Antibody Fv design against a luciferase domain-containing protein

The target is a luciferase domain-containing protein from Halobacteria, possibly a single domain of it.

Target sequence: MVTTNSTSATDRGWIVETVSEWPGVETGPHRFGATEFTIDGREIGHIHGGRTLDINFPKQMKERLIADERTGEHRFAGGGWTTYRIESLEDVDHALRLCRLSYLYALLTRRRRPTGSTILAELDLDAELDRLDLDPDLRAMFERMRR

Starting Fv, numbered sequentially along each chain: VH: QVQLVQSGAEVKKPGSSVKVSCKASGGFSSNYTIGWVRQAPGQGLEWVGSVVPFFDVTNYARKFQGRVTITADKSSNIAYMELTSLRFEDTAVYYCARALIPFGPPLKSSSRDDDYVWGQGTTVTVSS VL: QSALTQPPSASGSPGQSVTISCTGTYNNIGGYALVSWYQQHAGKVPKLMIFENRYRPSGVPDRFSGSKSGNTASLTVSGLQAEDEADYYCSSQVNNLGPWVFGGGTKLTVL

Structure prediction before any mutation:
Amino acid sequence: MVTTNSTSATDRGWIVETVSEWPGVETGPHRFGATEFTIDGREIGHIHGGRTLDINFPKQMKERLIADERTGEHRFAGGGWTTYRIESLEDVDHALRLCRLSYLYALLTRRRRPTGSTILAELDLDAELDRLDLDPDLRAMFERMRR
Amino acid sequence: QVQLVQSGAEVKKPGSSVKVSCKASGGFSSNYTIGWVRQAPGQGLEWVGSVVPFFDVTNYARKFQGRVTITADKSSNIAYMELTSLRFEDTAVYYCARALIPFGPPLKSSSRDDDYVWGQGTTVTVSS
Amino acid sequence: QSALTQPPSASGSPGQSVTISCTGTYNNIGGYALVSWYQQHAGKVPKLMIFENRYRPSGVPDRFSGSKSGNTASLTVSGLQAEDEADYYCSSQVNNLGPWVFGGGTKLTVL
Repeated sequence: MVTTNSTSATDRGWIVETVSEWPGVETGPHRFGATEFTIDGREIGHIHGGRTLDINFPKQMKERLIADERTGEHRFAGGGWTTYRIESLEDVDHALRLCRLSYLYALLTRRRRPTGSTILAELDLDAELDRLDLDPDLRAMFERMRR
Repeated sequence: QVQLVQSGAEVKKPGSSVKVSCKASGGFSSNYTIGWVRQAPGQGLEWVGSVVPFFDVTNYARKFQGRVTITADKSSNIAYMELTSLRFEDTAVYYCARALIPFGPPLKSSSRDDDYVWGQGTTVTVSS
Repeated sequence: QSALTQPPSASGSPGQSVTISCTGTYNNIGGYALVSWYQQHAGKVPKLMIFENRYRPSGVPDRFSGSKSGNTASLTVSGLQAEDEADYYCSSQVNNLGPWVFGGGTKLTVL
């Protein structure tokens, strides 16, 4: 892997700017100086200092992701919270994948609400799920929610 | 309809430099990277490097590190690839191509033909 | 040496099916990688046939299909026609900035 240091875009700035542009996402302050991402009242996650991303998943999804080593345990929060540390540009890309997974779940929980239904109507969900390379159990969870 | 139009063919001497341009008719956005790929005569495709113009972030193949500079001018919608210290083996057709970044904005259900577009190619010949 | 391994050649008779393989690693094929397939006739620009593992651009016939299983991506050309004779390259992208990884190419001959 070859990278350059010619960019002003840091791993911190890239994640915040990218996720904040996703339809329906709002950003705001989170405790300890973090930036929080929400959609229609559900928190997707928050990022501390650009290095530590805390991402919210349904508990079953969290357990699969941790077992597959795609993210880690949250030190303090329970429920569906996980923690991912960002140290490289490759970590930024993976962090965006985790955020997208949480975002798609949040959209589907809101599929009957105006925000969720409007966004989902214009989104190619099959392509989105294919890009995430979900194991069969996780893919089935999303398919059940589409009903 | 997005098109990538590249500058014309170049003949260069060994040790010199070449700068190839690539104009995007639809402009640049945060959603797309511009990659540069070359093909030497009778050979396969080889990645040279990429830029995300919106963030002005680049990555180069190890083989070209130190000799290549990729830039983008958002005001003119032109990306550039400059290759220095040219050698005979740098003779190739150089393509620019745009590709959707993997996890930028969510994918829309509309046509995706504009997500992956190649330029017509620029022949660079290095000869004495 | 290409990071993605393709057979150097493949052949079939008109009407038959041919499958071209593209083998890599978990990191560049098996995991999150987005695999594309390009067709290149002599002297022409590469044409995108498959993007993001299995999707076809407008105008590409449905007899071209892509898939991946484990660390191998496959392009299948069914109902083989004379105009399918070309070089075929697989490629993959995992990260926003690349690298863009290419196979060495497969020359498909229609007998």

All structures and changes in binding here are computed, not measured.

Candidate 1 is heavy L107R. Once it is made, the predicted interaction is severely undermined. In the baseline, Leu107 of CDR-H3 lies against target Ala127, Glu128 and Arg131, with its backbone hydrogen-bonded to Asp124 and Glu128. The variant cannot be placed reliably, so a charge clash with Arg131 is only a possibility.

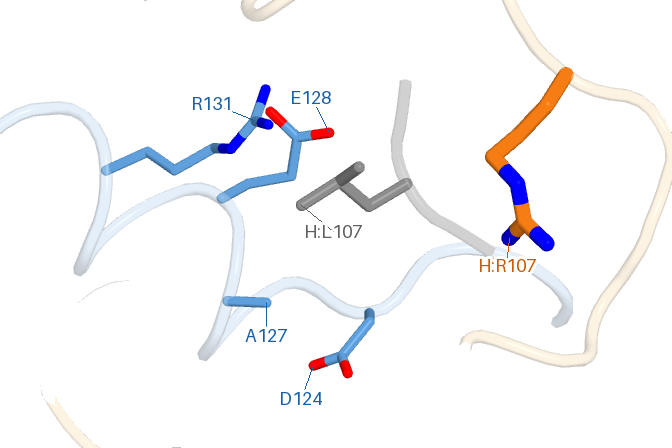
Heavy L107R overlaid on the earlier pose near target Asp124, Glu128 and Arg131, with the old side chain gray, the new one orange and target residues blue. In every panel, a dashed line is a polar contact in that particular model; some don't hold up in repeat predictions, and the text doesn't count them.

Candidate 2 combines heavy V57T, heavy G104A and light Y26R. This variant is predicted to engage the target less strongly than the baseline, and its pose is uncertain. Heavy Val57 rests on target Thr7 and Trp14, where threonine adds polarity. Heavy Gly104 makes backbone hydrogen bonds to target Trp22 and Arg100, which a methyl could disturb. Light Tyr26 only grazes target Arg70.

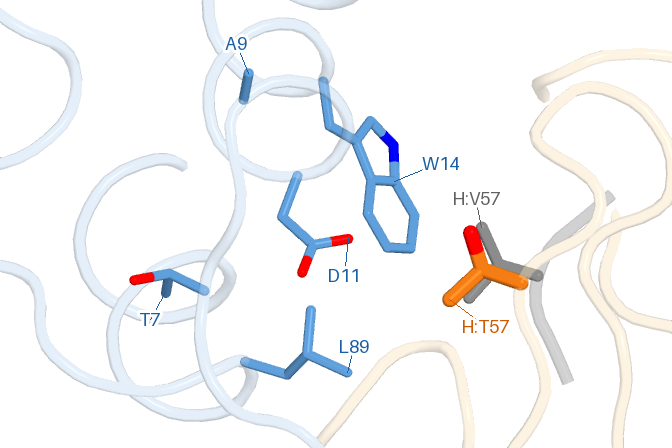
Heavy V57T near target Thr7, Trp14 and Leu89.

Candidate 3 carries light Y32L, E52N and N96Y. For predicted binding, the set is detrimental. No dependable pose emerges, but each mutation alters a polar contact with the target: Tyr32 hydrogen-bonds to Arg70, Glu52 forms a salt bridge with Arg131, and Asn96 hydrogen-bonds to Asp93. Any of these could matter.

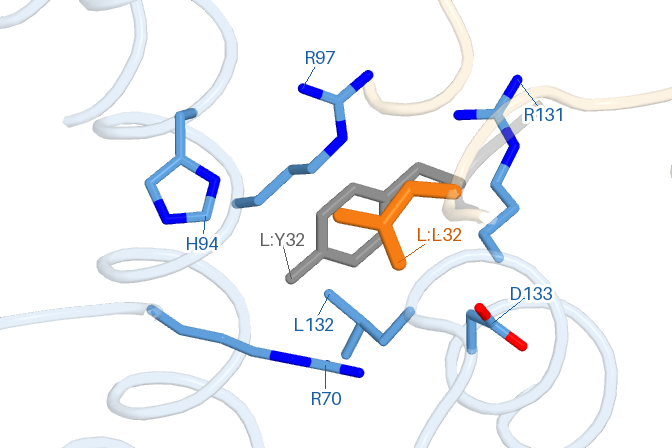
Light Y32L overlaid on the earlier pose near target Arg70, His94 and Arg97.

Candidate 4 joins heavy G104A with light Y26D and N96D. With these in place, the modelled interaction is much weaker and the pose unresolved. Light Asp96 would put a negative charge beside target Asp93, where asparagine can donate a hydrogen bond. Repulsion is plausible, though heavy G104A is also shared with candidate 2.

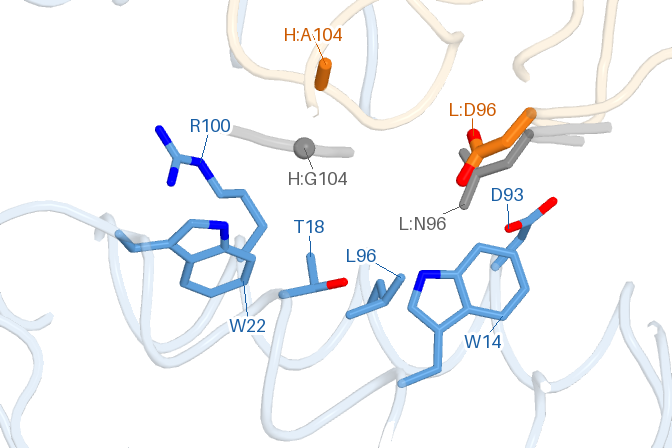
Light N96D and heavy G104A with target Trp14, Trp22, Asp93 and Arg100.

Candidate 5 has heavy F55S with light G31V and Y55H. It is expected to bind less strongly than the baseline and has no trustworthy pose. Heavy Phe55 in CDR-H2 covers target Trp14 and Glu17, a surface serine is probably too small to fill. Light Tyr55 hydrogen-bonds to target Asp130, which histidine may not reach, while light Gly31 has little contact to lose.

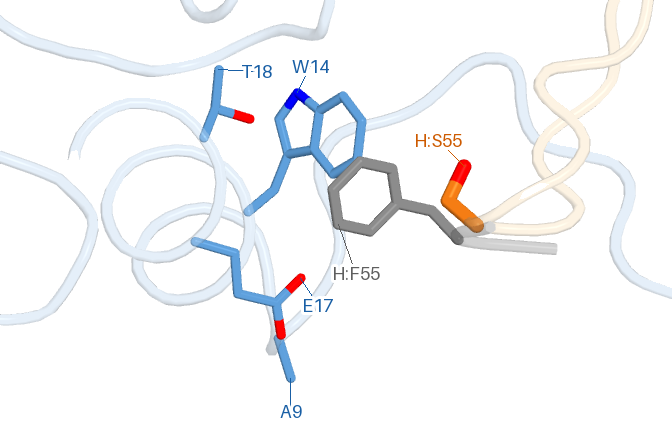
Heavy F55S near target Trp14, Glu17 and Thr18.

Candidate 6 brings heavy L100M, heavy P105K and light Y55W. For computed binding, these are highly detrimental, and placement is unreliable. Both heavy residues only brush the target, but lysine could loosen CDR-H3 and add positive charge near target Arg100. Tryptophan lacks the hydroxyl that light Tyr55 offers target Asp130.

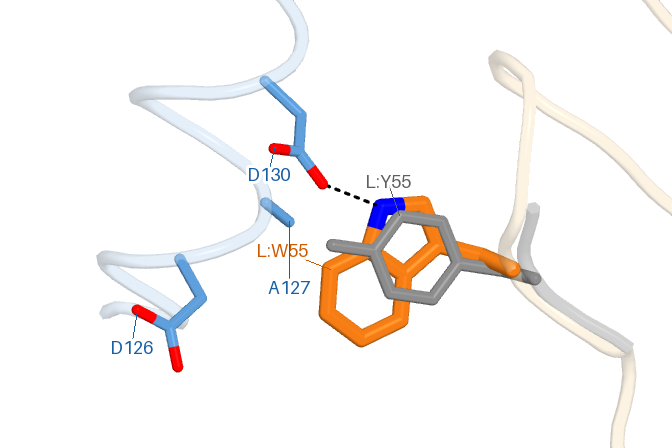
Light Y55W near target Asp126, Ala127 and Asp130.

Candidate 7 combines heavy N31S, heavy N59D and light Y32E. Once they are made, the predicted interaction is strengthened, and this becomes the baseline. Light Glu32 in CDR-L1 trades tyrosine's broad packing for salt bridges with target Arg70 and Arg97. Heavy Ser31 comes just within reach of target Glu21, while heavy Asp59 loses asparagine's hydrogen bond to the target Val2 backbone. Charge pairing may explain the gain, but no mutation is isolated.

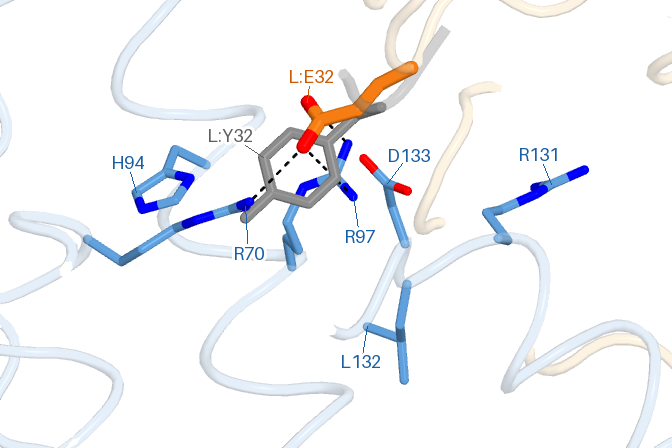
Light Y32E near target Arg70, Arg97 and Arg131.

Candidate 8 carries heavy L107R with light E32Y and P99A. It is predicted to engage the target more strongly and takes over as the baseline. Heavy Arg107 keeps leucine's backbone hydrogen bonds but loses its packing. Light Tyr32 gives up the salt bridges, now hydrogen-bonding to target Asp93 and lying against Arg131. Light Ala99, like the proline, makes no steady contact. Heavy Ser30 and Ser31 gain hydrogen bonds to the target helix at Glu17 and Glu21, respectively. Since L107R alone fared badly in candidate 1, its effect seems to depend on context.

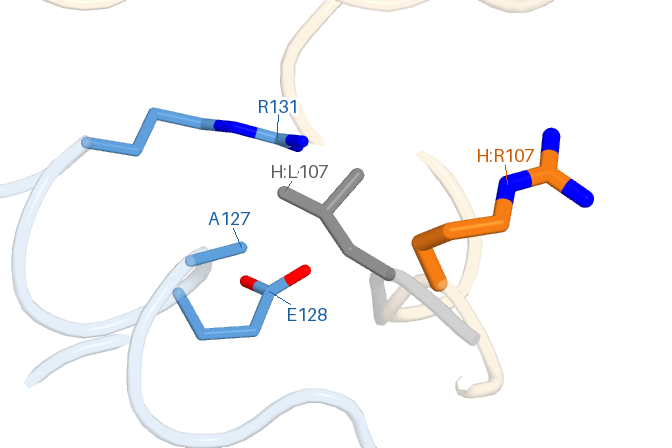
Heavy L107R near target Ala127, Glu128 and Arg131.

Candidate 9 is light Y55F. For predicted binding, it is strongly detrimental. In this baseline, Tyr55 of CDR-L2 hydrogen-bonds to target Asp124, whereas phenylalanine only rests on Ala127. The pose shifts, and heavy Ser30 loses its hold on target Glu17 and Glu21. Only a hydroxyl has been removed, so that group probably helps fix the binder's orientation.

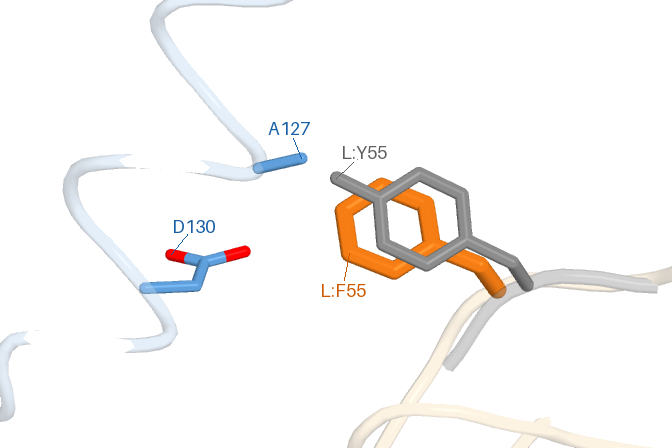
Light Y55F near target Ala127 and Asp130, with the old binder overlaid on the new pose.

Candidate 10 has heavy S30G, F54Y and S109T. With these made, the modelled interaction is undermined and the pose moves. Gly30 loses serine's hydrogen bonds to target Glu17 and Glu21, Tyr54 merely skims the helix where phenylalanine packed on Glu17, and Thr109 loses the bonds to the target backbone at Glu122 and Leu123. The cost may be spread over separate patches.

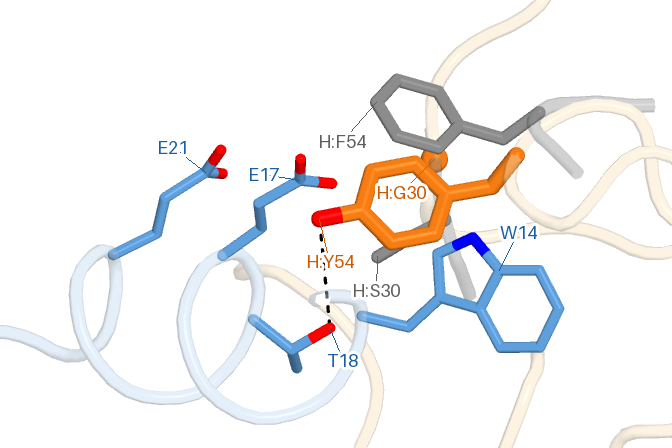
Heavy S30G and F54Y near target Trp14, Glu17 and Glu21, with the old binder overlaid on the new pose.

Candidate 11 is heavy D59N. The variant is predicted to bind more strongly and becomes the baseline. Asp59 in CDR-H2 hydrogen-bonded to the backbone of target Met1, whereas Asn59 lies against Val2 and Thr4 and hydrogen-bonds to Thr4. Heavy Thr58 and Tyr60 now pair backbone to backbone with target Asn5 and Thr3. The neutral amide appears to help the target's N-terminal strand settle alongside the binder, which suggests that candidate 7 improved through its other mutations.

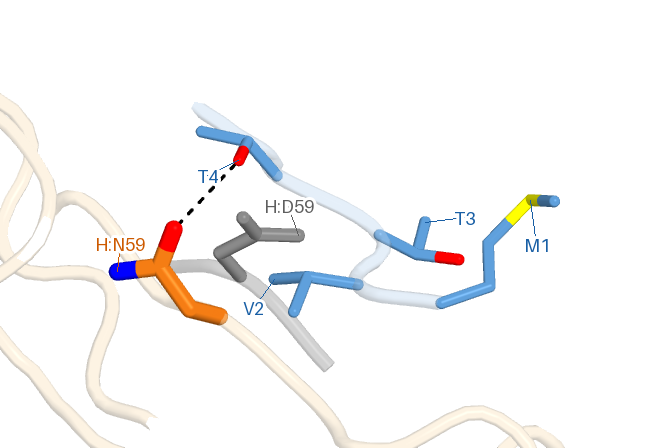
Heavy D59N beside target Met1, Val2, Thr3 and Thr4.

Candidate 12 combines heavy S31K, heavy F55Y and light Y32A. For expected binding, they are very detrimental. Heavy Lys31 loses serine's hydrogen bond to target Glu21 and forms no salt bridge in return. Heavy Tyr55 keeps target Trp14 but loses phenylalanine's contact with Gly13 and Glu17. Light Ala32 gives up tyrosine's bonds to target Asp93 and Arg131. Each loss could contribute.

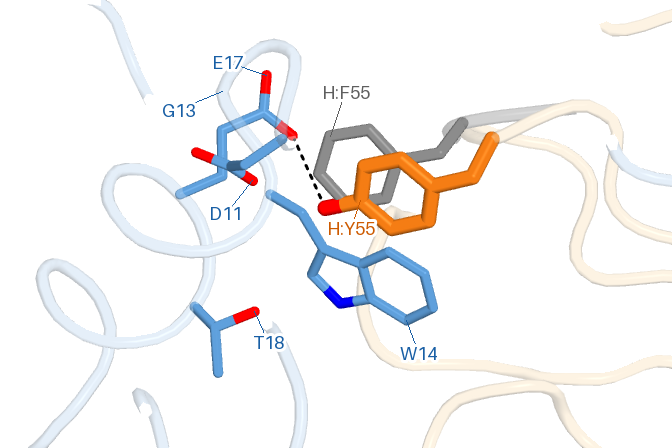
Heavy F55Y near target Gly13, Trp14 and Glu17.

Candidate 13 carries heavy S30R, T58A and P102F. Once they are introduced, the predicted interaction is greatly undermined. Arg30 replaces serine's hydrogen bonds with salt bridges to target Glu17 and Glu21. However, the backbone bond from position 58 to target Asn5 disappears, as does that from position 102 to target Arg131, and light Tyr32 loses its hydrogen bonds. The new charge pairs apparently do not compensate.

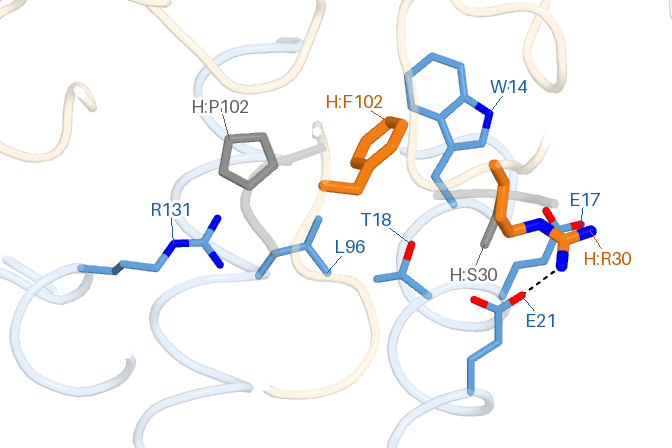
Heavy S30R and P102F with target Glu17, Glu21, Leu96 and Arg131.

Candidate 14 joins heavy N59D and P105N with light L34R. It is predicted to engage the target far less strongly, and its pose is unsettled. It reverses the gain of candidate 11, removes the heavy proline lying against target Glu21, and swaps the light leucine on target Arg131 for a like charge. All are plausible liabilities.

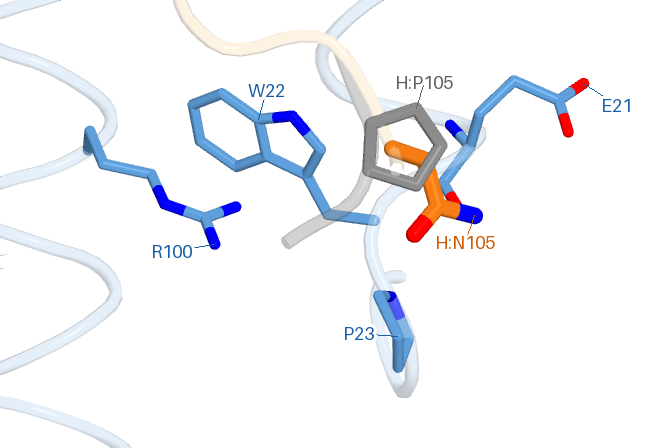
Heavy P105N near target Glu21, Trp22 and Arg100.

Candidate 15 has heavy P102D and P105E with light L97I. For modelled binding, the combination is severely detrimental, leaving no reliable pose. Replacing both prolines may loosen CDR-H3, and Glu105 would sit by the like-charged target Glu21. Isoleucine also reshapes the light-chain contact with target Thr4, Trp14 and Leu89.

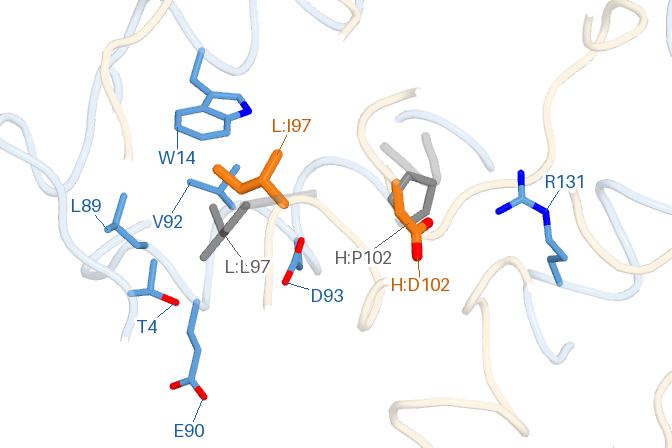
Light L97I and heavy P102D overlaid on the earlier pose near target Trp14, Leu89 and Arg131.

Candidate 16 combines heavy F103I, heavy P105L and light N96G. With these made, the predicted interaction is much weaker and the placement doubtful. Heavy Phe103 nestles among target Leu96, Arg97, Arg100 and Leu132, a site isoleucine may fill poorly. Heavy Pro105 is again lost, and glycine removes the light-chain amide that bonds to target Asp93.

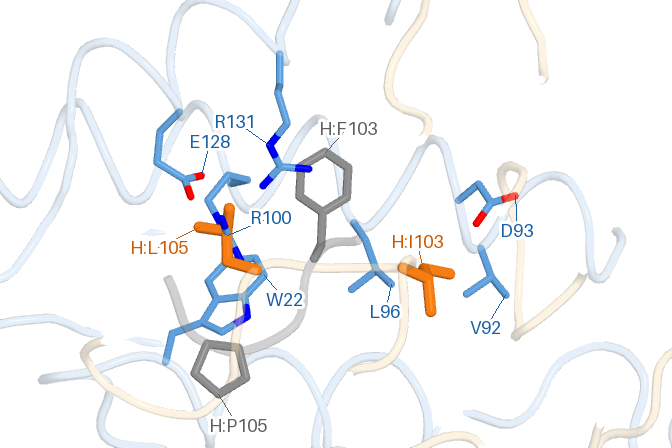
Heavy F103I and P105L overlaid on the earlier pose near target Trp22, Leu96 and Arg100.

Candidate 11 is the best design overall, with a confidently modelled interface and far better predicted binding than the start. It retains heavy N31S, heavy L107R and light P99A, while heavy 59 and light 32 have returned to their original residues.

Final Fv: VH: QVQLVQSGAEVKKPGSSVKVSCKASGGFSSSYTIGWVRQAPGQGLEWVGSVVPFFDVTNYARKFQGRVTITADKSSNIAYMELTSLRFEDTAVYYCARALIPFGPPRKSSSRDDDYVWGQGTTVTVSS VL: QSALTQPPSASGSPGQSVTISCTGTYNNIGGYALVSWYQQHAGKVPKLMIFENRYRPSGVPDRFSGSKSGNTASLTVSGLQAEDEADYYCSSQVNNLGAWVFGGGTKLTVL

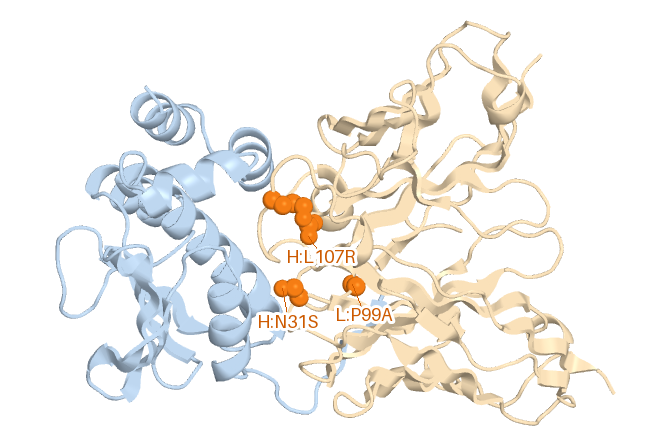
The whole final complex, with the target pale blue, the binder pale orange and side chains that differ from the start as orange spheres.

The clearest preferences in the predictions come from single mutations. They favor tyrosine at light 55, with its hydroxyl available to target Asp124, and asparagine over aspartate at heavy 59, beside the target's N-terminal strand.

More tentatively, they favor nonpolar packing by heavy Phe103 at target Leu96 and Leu132, and by heavy Phe55, heavy Val57 and light Leu97 around target Trp14. They also favor neutral hydrogen-bond donors facing the target's acids: heavy Ser30 and Ser31 at Glu21, and light Tyr32 and Asn96 at Asp93. Every candidate that replaces heavy Pro102, Phe103, Gly104 or Pro105 fares worse, though always with other mutations present, so that stretch of CDR-H3 seems best preserved. The predictions argue against shrinking aromatic contacts, placing like charges together, or giving up backbone hydrogen bonds for new salt bridges.